# Side-chain preferences of a minibinder against the thioesterase PaaI

A helical phenylalanine, neighboured by isoleucines, marks the site on acyl-coenzyme A thioesterase PaaI that this 75-residue minibinder covers. All structures and binding outcomes described here come from computation, and none has been measured.

Target sequence: MMQHDGFSKWLGIEIIEIKEGYSKIKMKIRAEMVNGFGIIHGGIAFSLADSAFAFACNNRNVLSVALDTSINFIKPIHIGDELTAEAKELHNGKSTGLYHISISNQNNHEVAVFKGLCYRTDKKLIEK

Starting binder sequence: MRLLGKATDEEGNEIILFRREDGDFIVELFDPDRRMRRYDLTKGVLAVFYLWALQREEVLRKDPDLQAAFEEAIN

Predicted starting complex, target first:
């Protein structure tokens, strides 16, 4: 995932902790993130989880791209919630990587789970 | 610990890149209120952090010397 657009900035993602194969990031749910019925757009939680996945799968400086992702929404998300996404590497292969991302709210209740499979290219994320 | 580079803007936003004795890195981010966030990063992790910071921190986008220091540290 390329993080060059204004959408990532608009989400307001903050890095809590990042290590090889791991990331922990957070964001706050704002009023403009809900649809016309007052229900949070599912894409918001997906985007937070996808960001945690991208940080975790690329943080060995090998450009890695998503092959498959899935999300399950477990509990409701409300305006004002502070969501934390924690990505953990389940498998680190030469060509692929598998990651589990848990999203929890400020009360430590799991609101979504995400699983991502990435493909590792031959390129570095940052090249001279 | 060795300083590899630093950038500060007129508002007081600041990024500092250090190299640790063990070969890993520390990045410190300061906001205008002098709130500090500190990250202990290995080389590969530094690459991901750098791309995120480029999007978020104008002080980094405007400082080619610090950008070069990050890229040298990553490679």

The binder's first helix lays Val45, Val48 and Trp52 across a patch formed by target Ile15, Ile18 and Phe55, while its fourth strand reaches target Glu14 and Ile15. Every change is made in the binder, and each variant is compared with the incumbent, the best design up to that point.

## 1. Positions 40, 45 and 51

The first variant has alanine in place of Asp40, phenylalanine in place of Val45 and isoleucine in place of Leu51. Asp40 grazes target Ile18, Val45 rests against target Ile18, Lys19, Glu20 and Asn59, and Leu51 meets target Leu125 and Ile126.

Computed binding goes down sharply, and no reliable pose emerges. The ring may be too large for position 45, whose backbone lies close enough to hydrogen-bond with that of target Asn59.

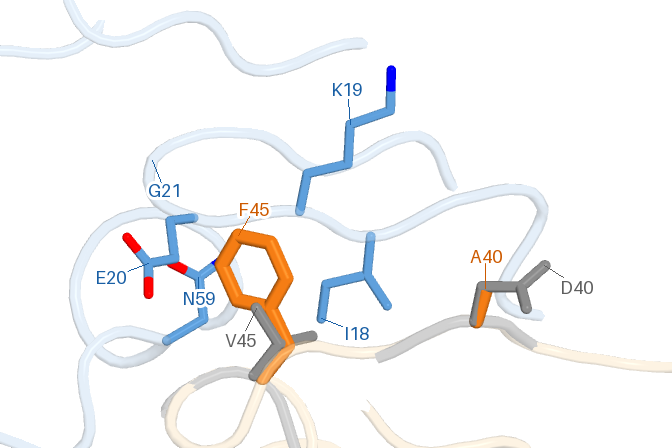
Phenylalanine 45 and alanine 40 (orange) overlay the old side chains (gray) in the earlier pose, near target Ile18, Glu20 and Asn59 (blue). Only one of the repeated predictions is pictured each time, with dashes for its possible hydrogen bonds; the text counts only contacts that most of the models share.

## 2. Positions 48, 50 and 55

The first helix receives glutamine in place of Val48, phenylalanine in place of Tyr50 and lysine in place of Gln55. Val48 nestles among target Ile18, Phe55, Asn58, Asn59 and Leu125. Tyr50 touches target Ile126, and Gln55 hydrogen-bonds to the backbone of target Gln3.

The changes are predicted to destabilize the complex severely, leaving its geometry uncertain. Burying a polar amide at position 48 is one plausible cost.

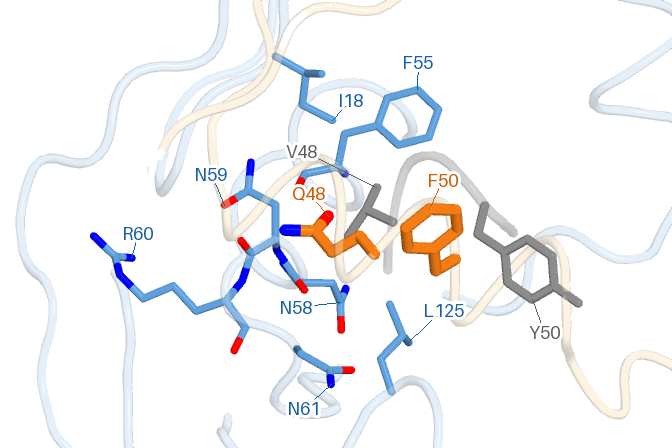
Glutamine 48 and phenylalanine 50 overlay the earlier pose, with target Ile18, Phe55 and Leu125.

## 3. Positions 45, 48 and 56

This variant carries methionine in place of Val45, isoleucine in place of Val48 and glutamine in place of Arg56. Both valines contact target Ile18 and Asn59, and Arg56 hydrogen-bonds to the backbone of target Ile13.

It is predicted to bind far more weakly and cannot be placed with confidence. Both valine replacements remain hydrophobic, so their extra bulk may be the difficulty.

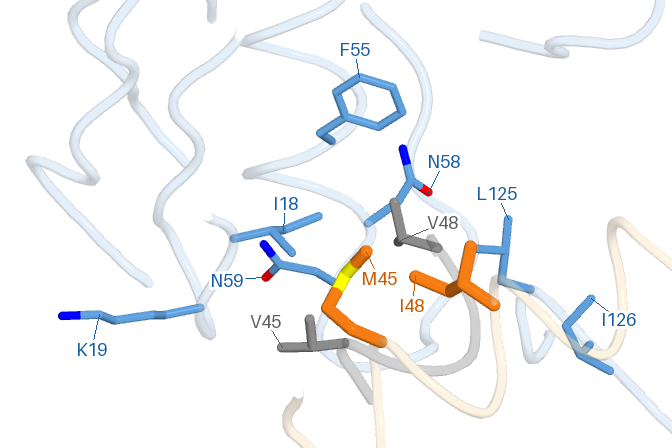
Isoleucine 48 and methionine 45 overlay the earlier pose beside target Ile18, Phe55 and Asn59.

## 4. Positions 45, 55 and 56

Here the helix has tryptophan in place of Val45, serine in place of Gln55 and phenylalanine in place of Arg56. The valine lies against target Ile18 through Glu20, while the other two hydrogen-bond to the target backbone.

The combination is predicted to weaken binding greatly. No dependable structure results, but crowding at position 45 is again a reasonable suspect.

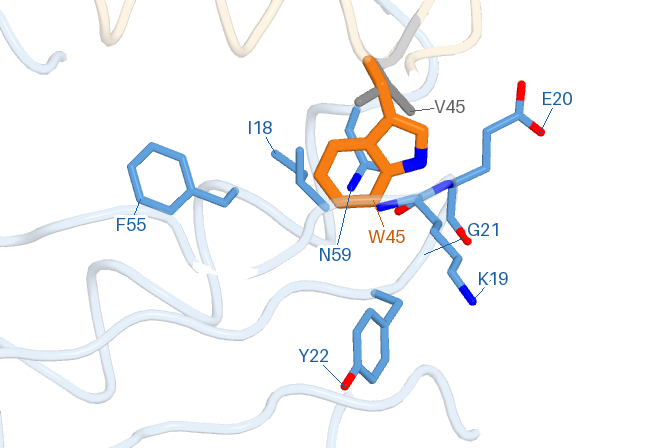
Tryptophan 45 is laid onto the earlier pose near target Ile18, Lys19 and Glu20.

## 5. Positions 52, 62 and 65

The changes are tyrosine in place of Trp52, asparagine in place of Lys62 and glutamate in place of Asp65. Trp52 covers target Ile15 and Phe55. The others, in the second and third helices, make no lasting target contact.

Computed binding goes up, and this variant becomes the incumbent. Tyr52 keeps both contacts and adds a hydrogen bond to the backbone of target Ile13, while binder Arg56 gains contact with target Gly12. The new hydroxyl is the likeliest contributor, although its effect is not isolated.

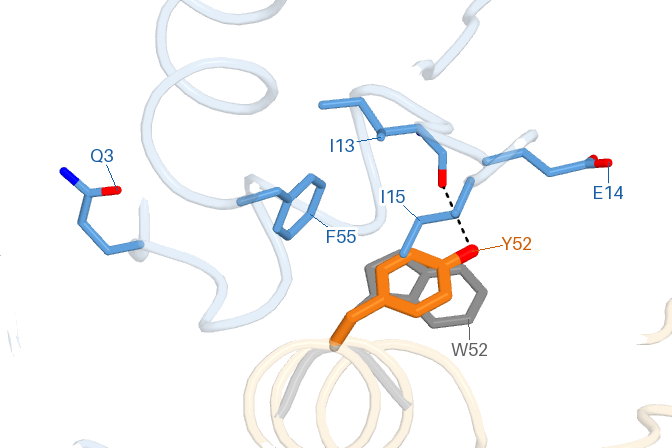
Tyrosine in place of Trp52 appears with target Ile13, Ile15 and Phe55.

## 6. Positions 20, 55 and 56

This variant places lysine in place of Arg20, glutamate in place of Gln55 and valine in place of Arg56. Arg20, in the second strand, has no steady partner on the target. Gln55 now hydrogen-bonds to target Ser8, and Arg56 contacts target Lys9, Gly12 and Ile13.

The variant is predicted to bind much more weakly, without a trustworthy pose. Losing the arginine's backbone hydrogen bond could contribute, but the contacts do not settle the cause.

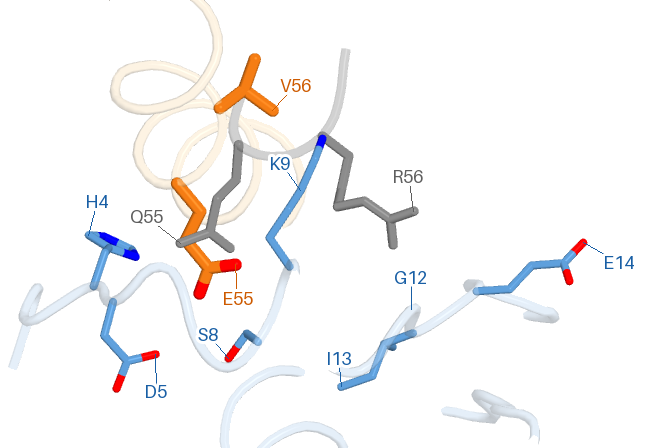
Glutamate 55 and valine 56 are shown with target Ser8, Lys9 and Ile13.

## 7. Positions 39, 47 and 48

Next come methionine in place of Tyr39, proline in place of Ala47 and arginine in place of Val48. Tyr39 hydrogen-bonds to the backbone of target Ile15, Ala47 touches target Asn61, and Val48 sits against target Ile18 and Phe55.

Computed binding falls steeply, and the binder's placement is unresolved. A long, charged side chain probably suits position 48 poorly, and methionine lacks the tyrosine's hydroxyl.

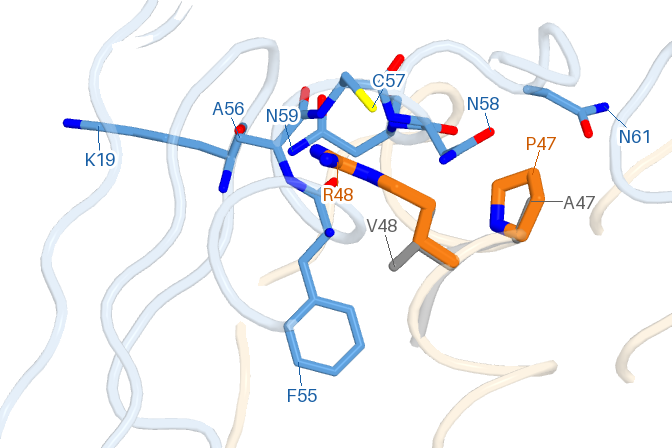
Arginine 48 and proline 47 overlay the earlier pose near target Phe55, Asn58 and Asn61.

## 8. Positions 50, 52 and 56

The helix takes proline in place of Tyr50, tryptophan in place of Tyr52 and leucine in place of Arg56. Tyr50 leans on target Ile126, and the other two hydrogen-bond to the backbone of target Ile13.

Together they are predicted to destabilize the complex greatly, and no clear interface remains. Since the starting design accommodates Trp52, a helix-breaking proline is the stronger suspect.

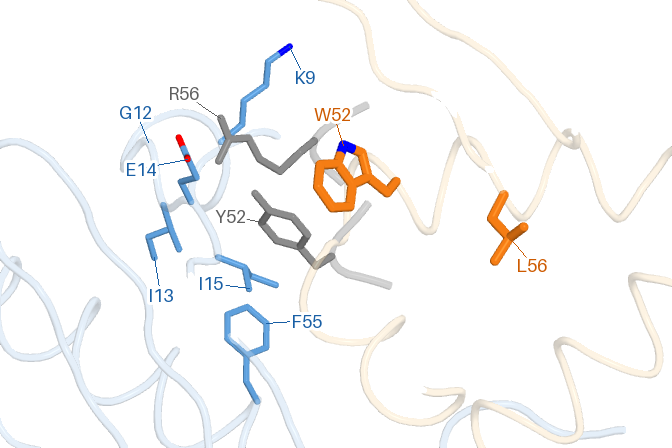
Tryptophan 52 and leucine 56 overlay the earlier pose beside target Lys9, Ile13 and Phe55.

## 9. Positions 37, 40 and 44

This variant has glutamine in place of Arg37, serine in place of Asp40 and proline in place of Gly44. Arg37 forms a salt bridge with target Glu14, Asp40 brushes target Ile18, and Gly44 skims target Asn58 through Asn61.

Much weaker binding is predicted, with no convincing pose. Loss of the charge pair or crowding at the start of the helix could be responsible.

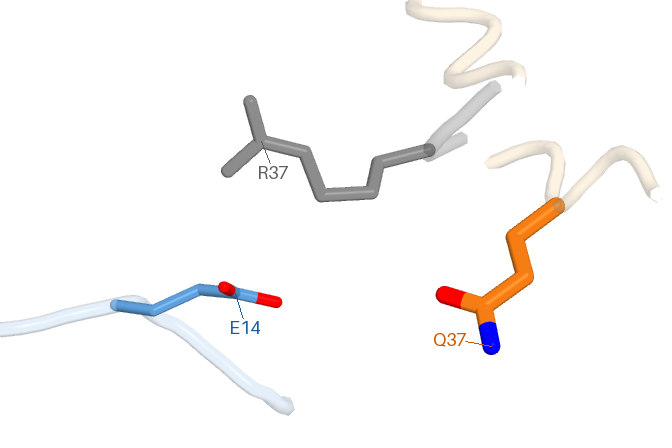
Glutamine in place of Arg37 is laid onto the earlier pose beside target Glu14.

## 10. Positions 55, 56 and 58

The changes are glutamate in place of Gln55, valine in place of Arg56 and proline in place of Glu58. Gln55 engages target Ser8, and Arg56 reaches target Lys9, Gly12 and Ile13. Glu58, in the second helix, has no persistent target contact.

This set is predicted to stabilize the complex and is carried forward. Glu55 hydrogen-bonds to the backbone of target Phe7 and Ser8 and to the serine's side chain, a natural role for a carboxylate at the start of a target helix. Val56 rests on target Ser8 and Lys9, Pro58 grazes that lysine, and binder Tyr52 gains packing against target Ile13.

Variant 6 shares the changes at 55 and 56, so their value depends on context. Proline may reshape the junction between the binder's helices, as its slight contact hardly explains the difference.

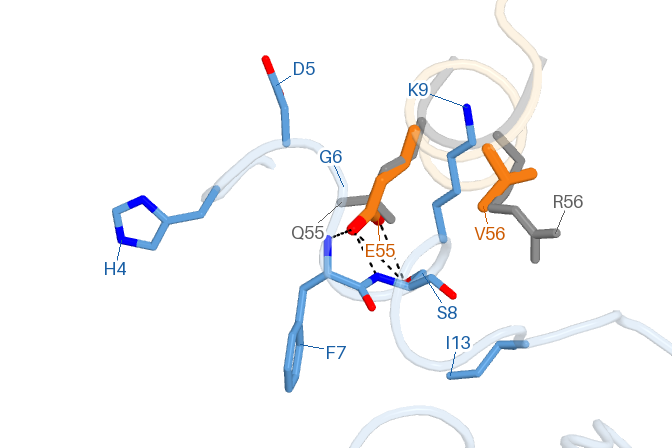
Glutamate 55 and valine 56 appear with target Gly6, Phe7, Ser8 and Lys9.

## 11. Positions 45, 55 and 56

Here the binder has threonine in place of Val45, histidine in place of Glu55 and glutamine in place of Val56. Val45 adjoins target Ile18 and Asn59, Glu55 bonds to target Phe7 and Ser8, and Val56 meets target Ser8 and Lys9.

Computed binding goes down. Thr45, similar in shape to valine, preserves its contacts, and Gln56 bonds to the backbone of target Ser8. His55 shifts to the backbone of target Gln3 and Asp5, and binder Phe49 loses contact with target Ile15. Giving up the glutamate's hydrogen bonds plausibly contributes to the decline.

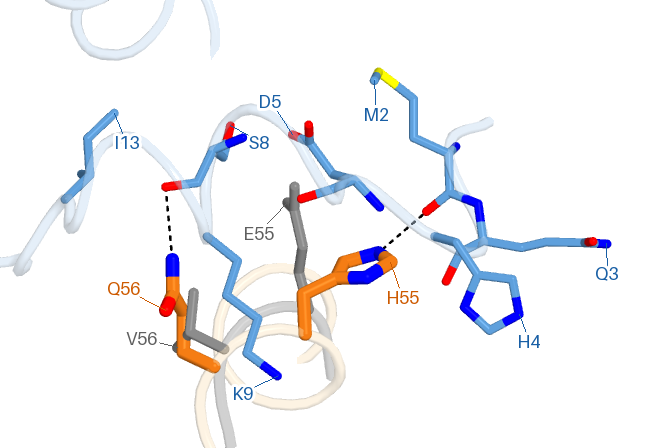
Histidine 55 and glutamine 56 are drawn with target Gln3, Asp5, Ser8 and Lys9.

## 12. Positions 44, 68 and 75

This variant introduces asparagine in place of Gly44, proline in place of Ala68 and arginine in place of Asn75. Gly44 lightly touches target Asn58 through Asn61, and the other two brush target Lys128.

The changes are predicted to weaken binding drastically, leaving no reliable pose. Such faint contacts explain little, though position 44 may lack room for a side chain and proline may disrupt the third helix.

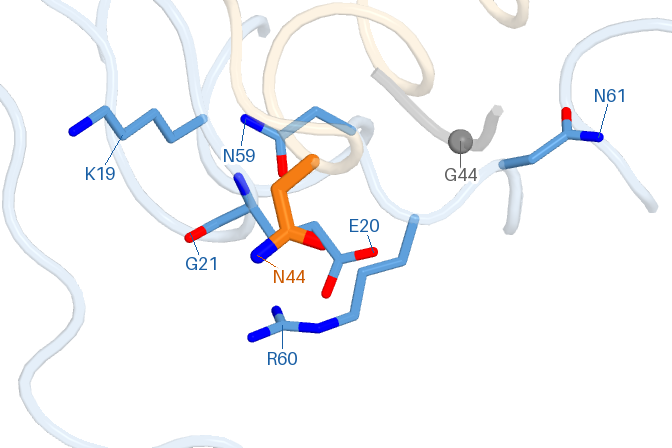
Asparagine 44 overlays the earlier pose near target Glu20, Asn59 and Arg60.

## 13. Positions 18, 20 and 63

The second strand receives tyrosine in place of Phe18 and lysine in place of Arg20, and a loop takes asparagine in place of Asp63. None of the three steadily contacts the target.

The variant is predicted to bind more tightly and becomes the incumbent. The new residues also stay off the interface, so contacts do not explain the gain. Lys20, also present in variant 6, is evidently tolerated here.

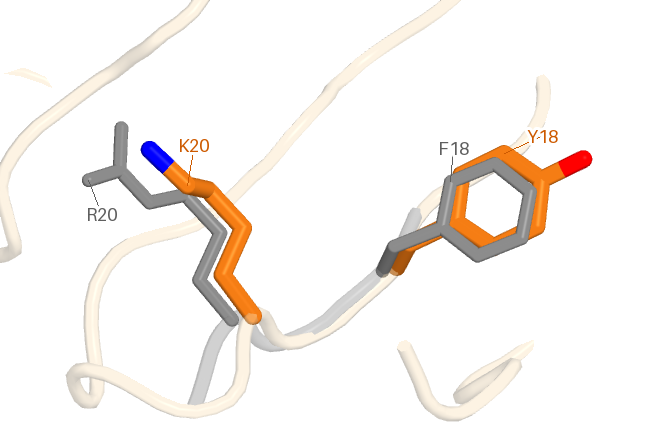
Tyrosine 18 and lysine 20 are shown with no target residue near enough to draw.

## 14. Positions 39, 48 and 51

The changes are glutamate in place of Tyr39, alanine in place of Val48 and methionine in place of Leu51. Tyr39 lies on target Ile15, Val48 on target Ile18 and Phe55, and Leu51 on target Leu125 and Ile126.

Computed binding drops heavily, and the new contacts cannot be assigned. Alanine may leave a cavity, while glutamate may be repelled by target Glu14.

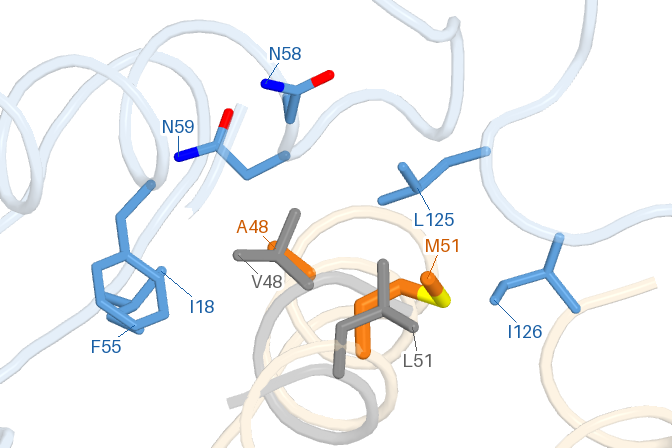
Alanine 48 and methionine 51 appear with target Ile18, Phe55, Leu125 and Ile126.

## 15. Positions 37, 47 and 55

This variant has lysine in place of Arg37, methionine in place of Ala47 and phenylalanine in place of Glu55. The old residues engage target Glu14, Asn61 and the stretch from Gly6 to Ser8, respectively.

It is predicted to bind far more weakly and has no well-defined pose. Phenylalanine cannot reproduce the carboxylate's hydrogen bonds, which may account for part of the loss.

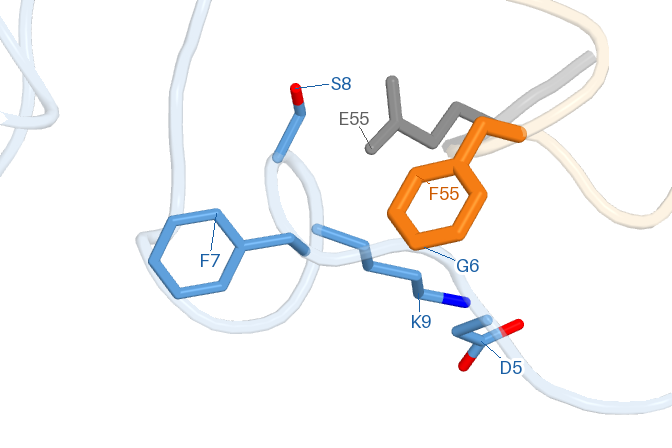
Phenylalanine 55 overlays the earlier pose beside target Gly6, Phe7 and Ser8.

## 16. Positions 35, 41 and 45

The binder takes histidine in place of Arg35, proline in place of Leu41 and isoleucine in place of Val45. Arg35 pairs with target Glu14, Leu41 grazes target Ile18, and Val45 fits against target Ile18 through Glu20 and Asn59.

These changes are predicted to destabilize the complex strongly, and its arrangement is uncertain. A lost salt bridge, a distorted fourth strand and added bulk at position 45 are all possible causes.

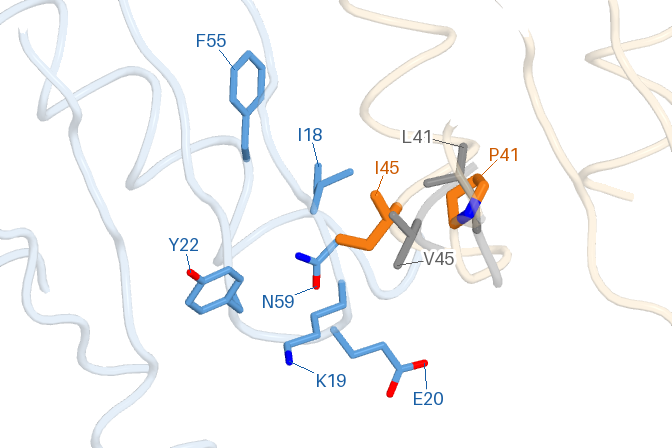
Isoleucine 45 and proline 41 overlay the earlier pose near target Ile18, Glu20 and Asn59.

## The resulting design and the target's preferences

Variant 13 is the best design overall and is predicted to bind far more tightly than the start. It combines the changes from variants 5, 10 and 13.

Final binder sequence: MRLLGKATDEEGNEIILYRKEDGDFIVELFDPDRRMRRYDLTKGVLAVFYLYALEVEPVLRNNPELQAAFEEAIN

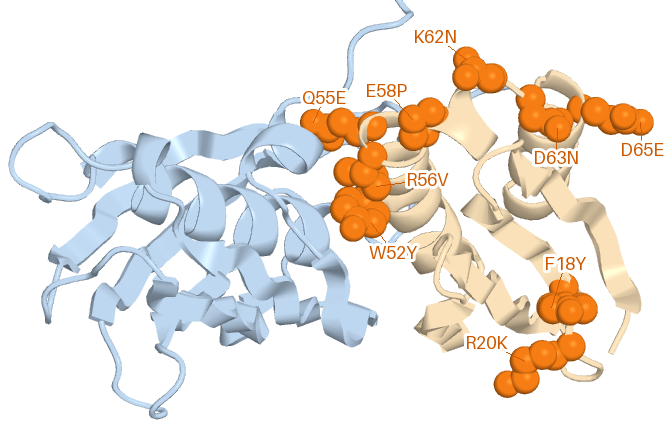
The final complex shows the target in pale blue and the binder in pale orange, with side chains that differ from the start as orange spheres.

The predictions favor a binder helix with compact valines at 45 and 48 against target Ile18 and Asn59, and a tyrosine at 52 that covers target Ile15 and Phe55 while bonding to the backbone of target Ile13. Binder Phe49 adds hydrophobic contact with target Ile15, as do binder Tyr50, Leu51 and Ile74 with target Ile126.

Around this core, they favor binder Arg35 and Arg37 paired with target Glu14, and binder Tyr39 bonded to the backbone of target Ile15. Binder Glu55 suits target Phe7 and Ser8 when accompanied by binder Val56 and Pro58, and binder Arg61 pairs with target Asp5.

The predictions disfavor larger residues at 45, replacement of Val48 or Gly44, loss of the arginines facing target Glu14, and proline within the first helix or fourth strand. Because every variant combines three changes, these preferences remain inferences about the individual positions.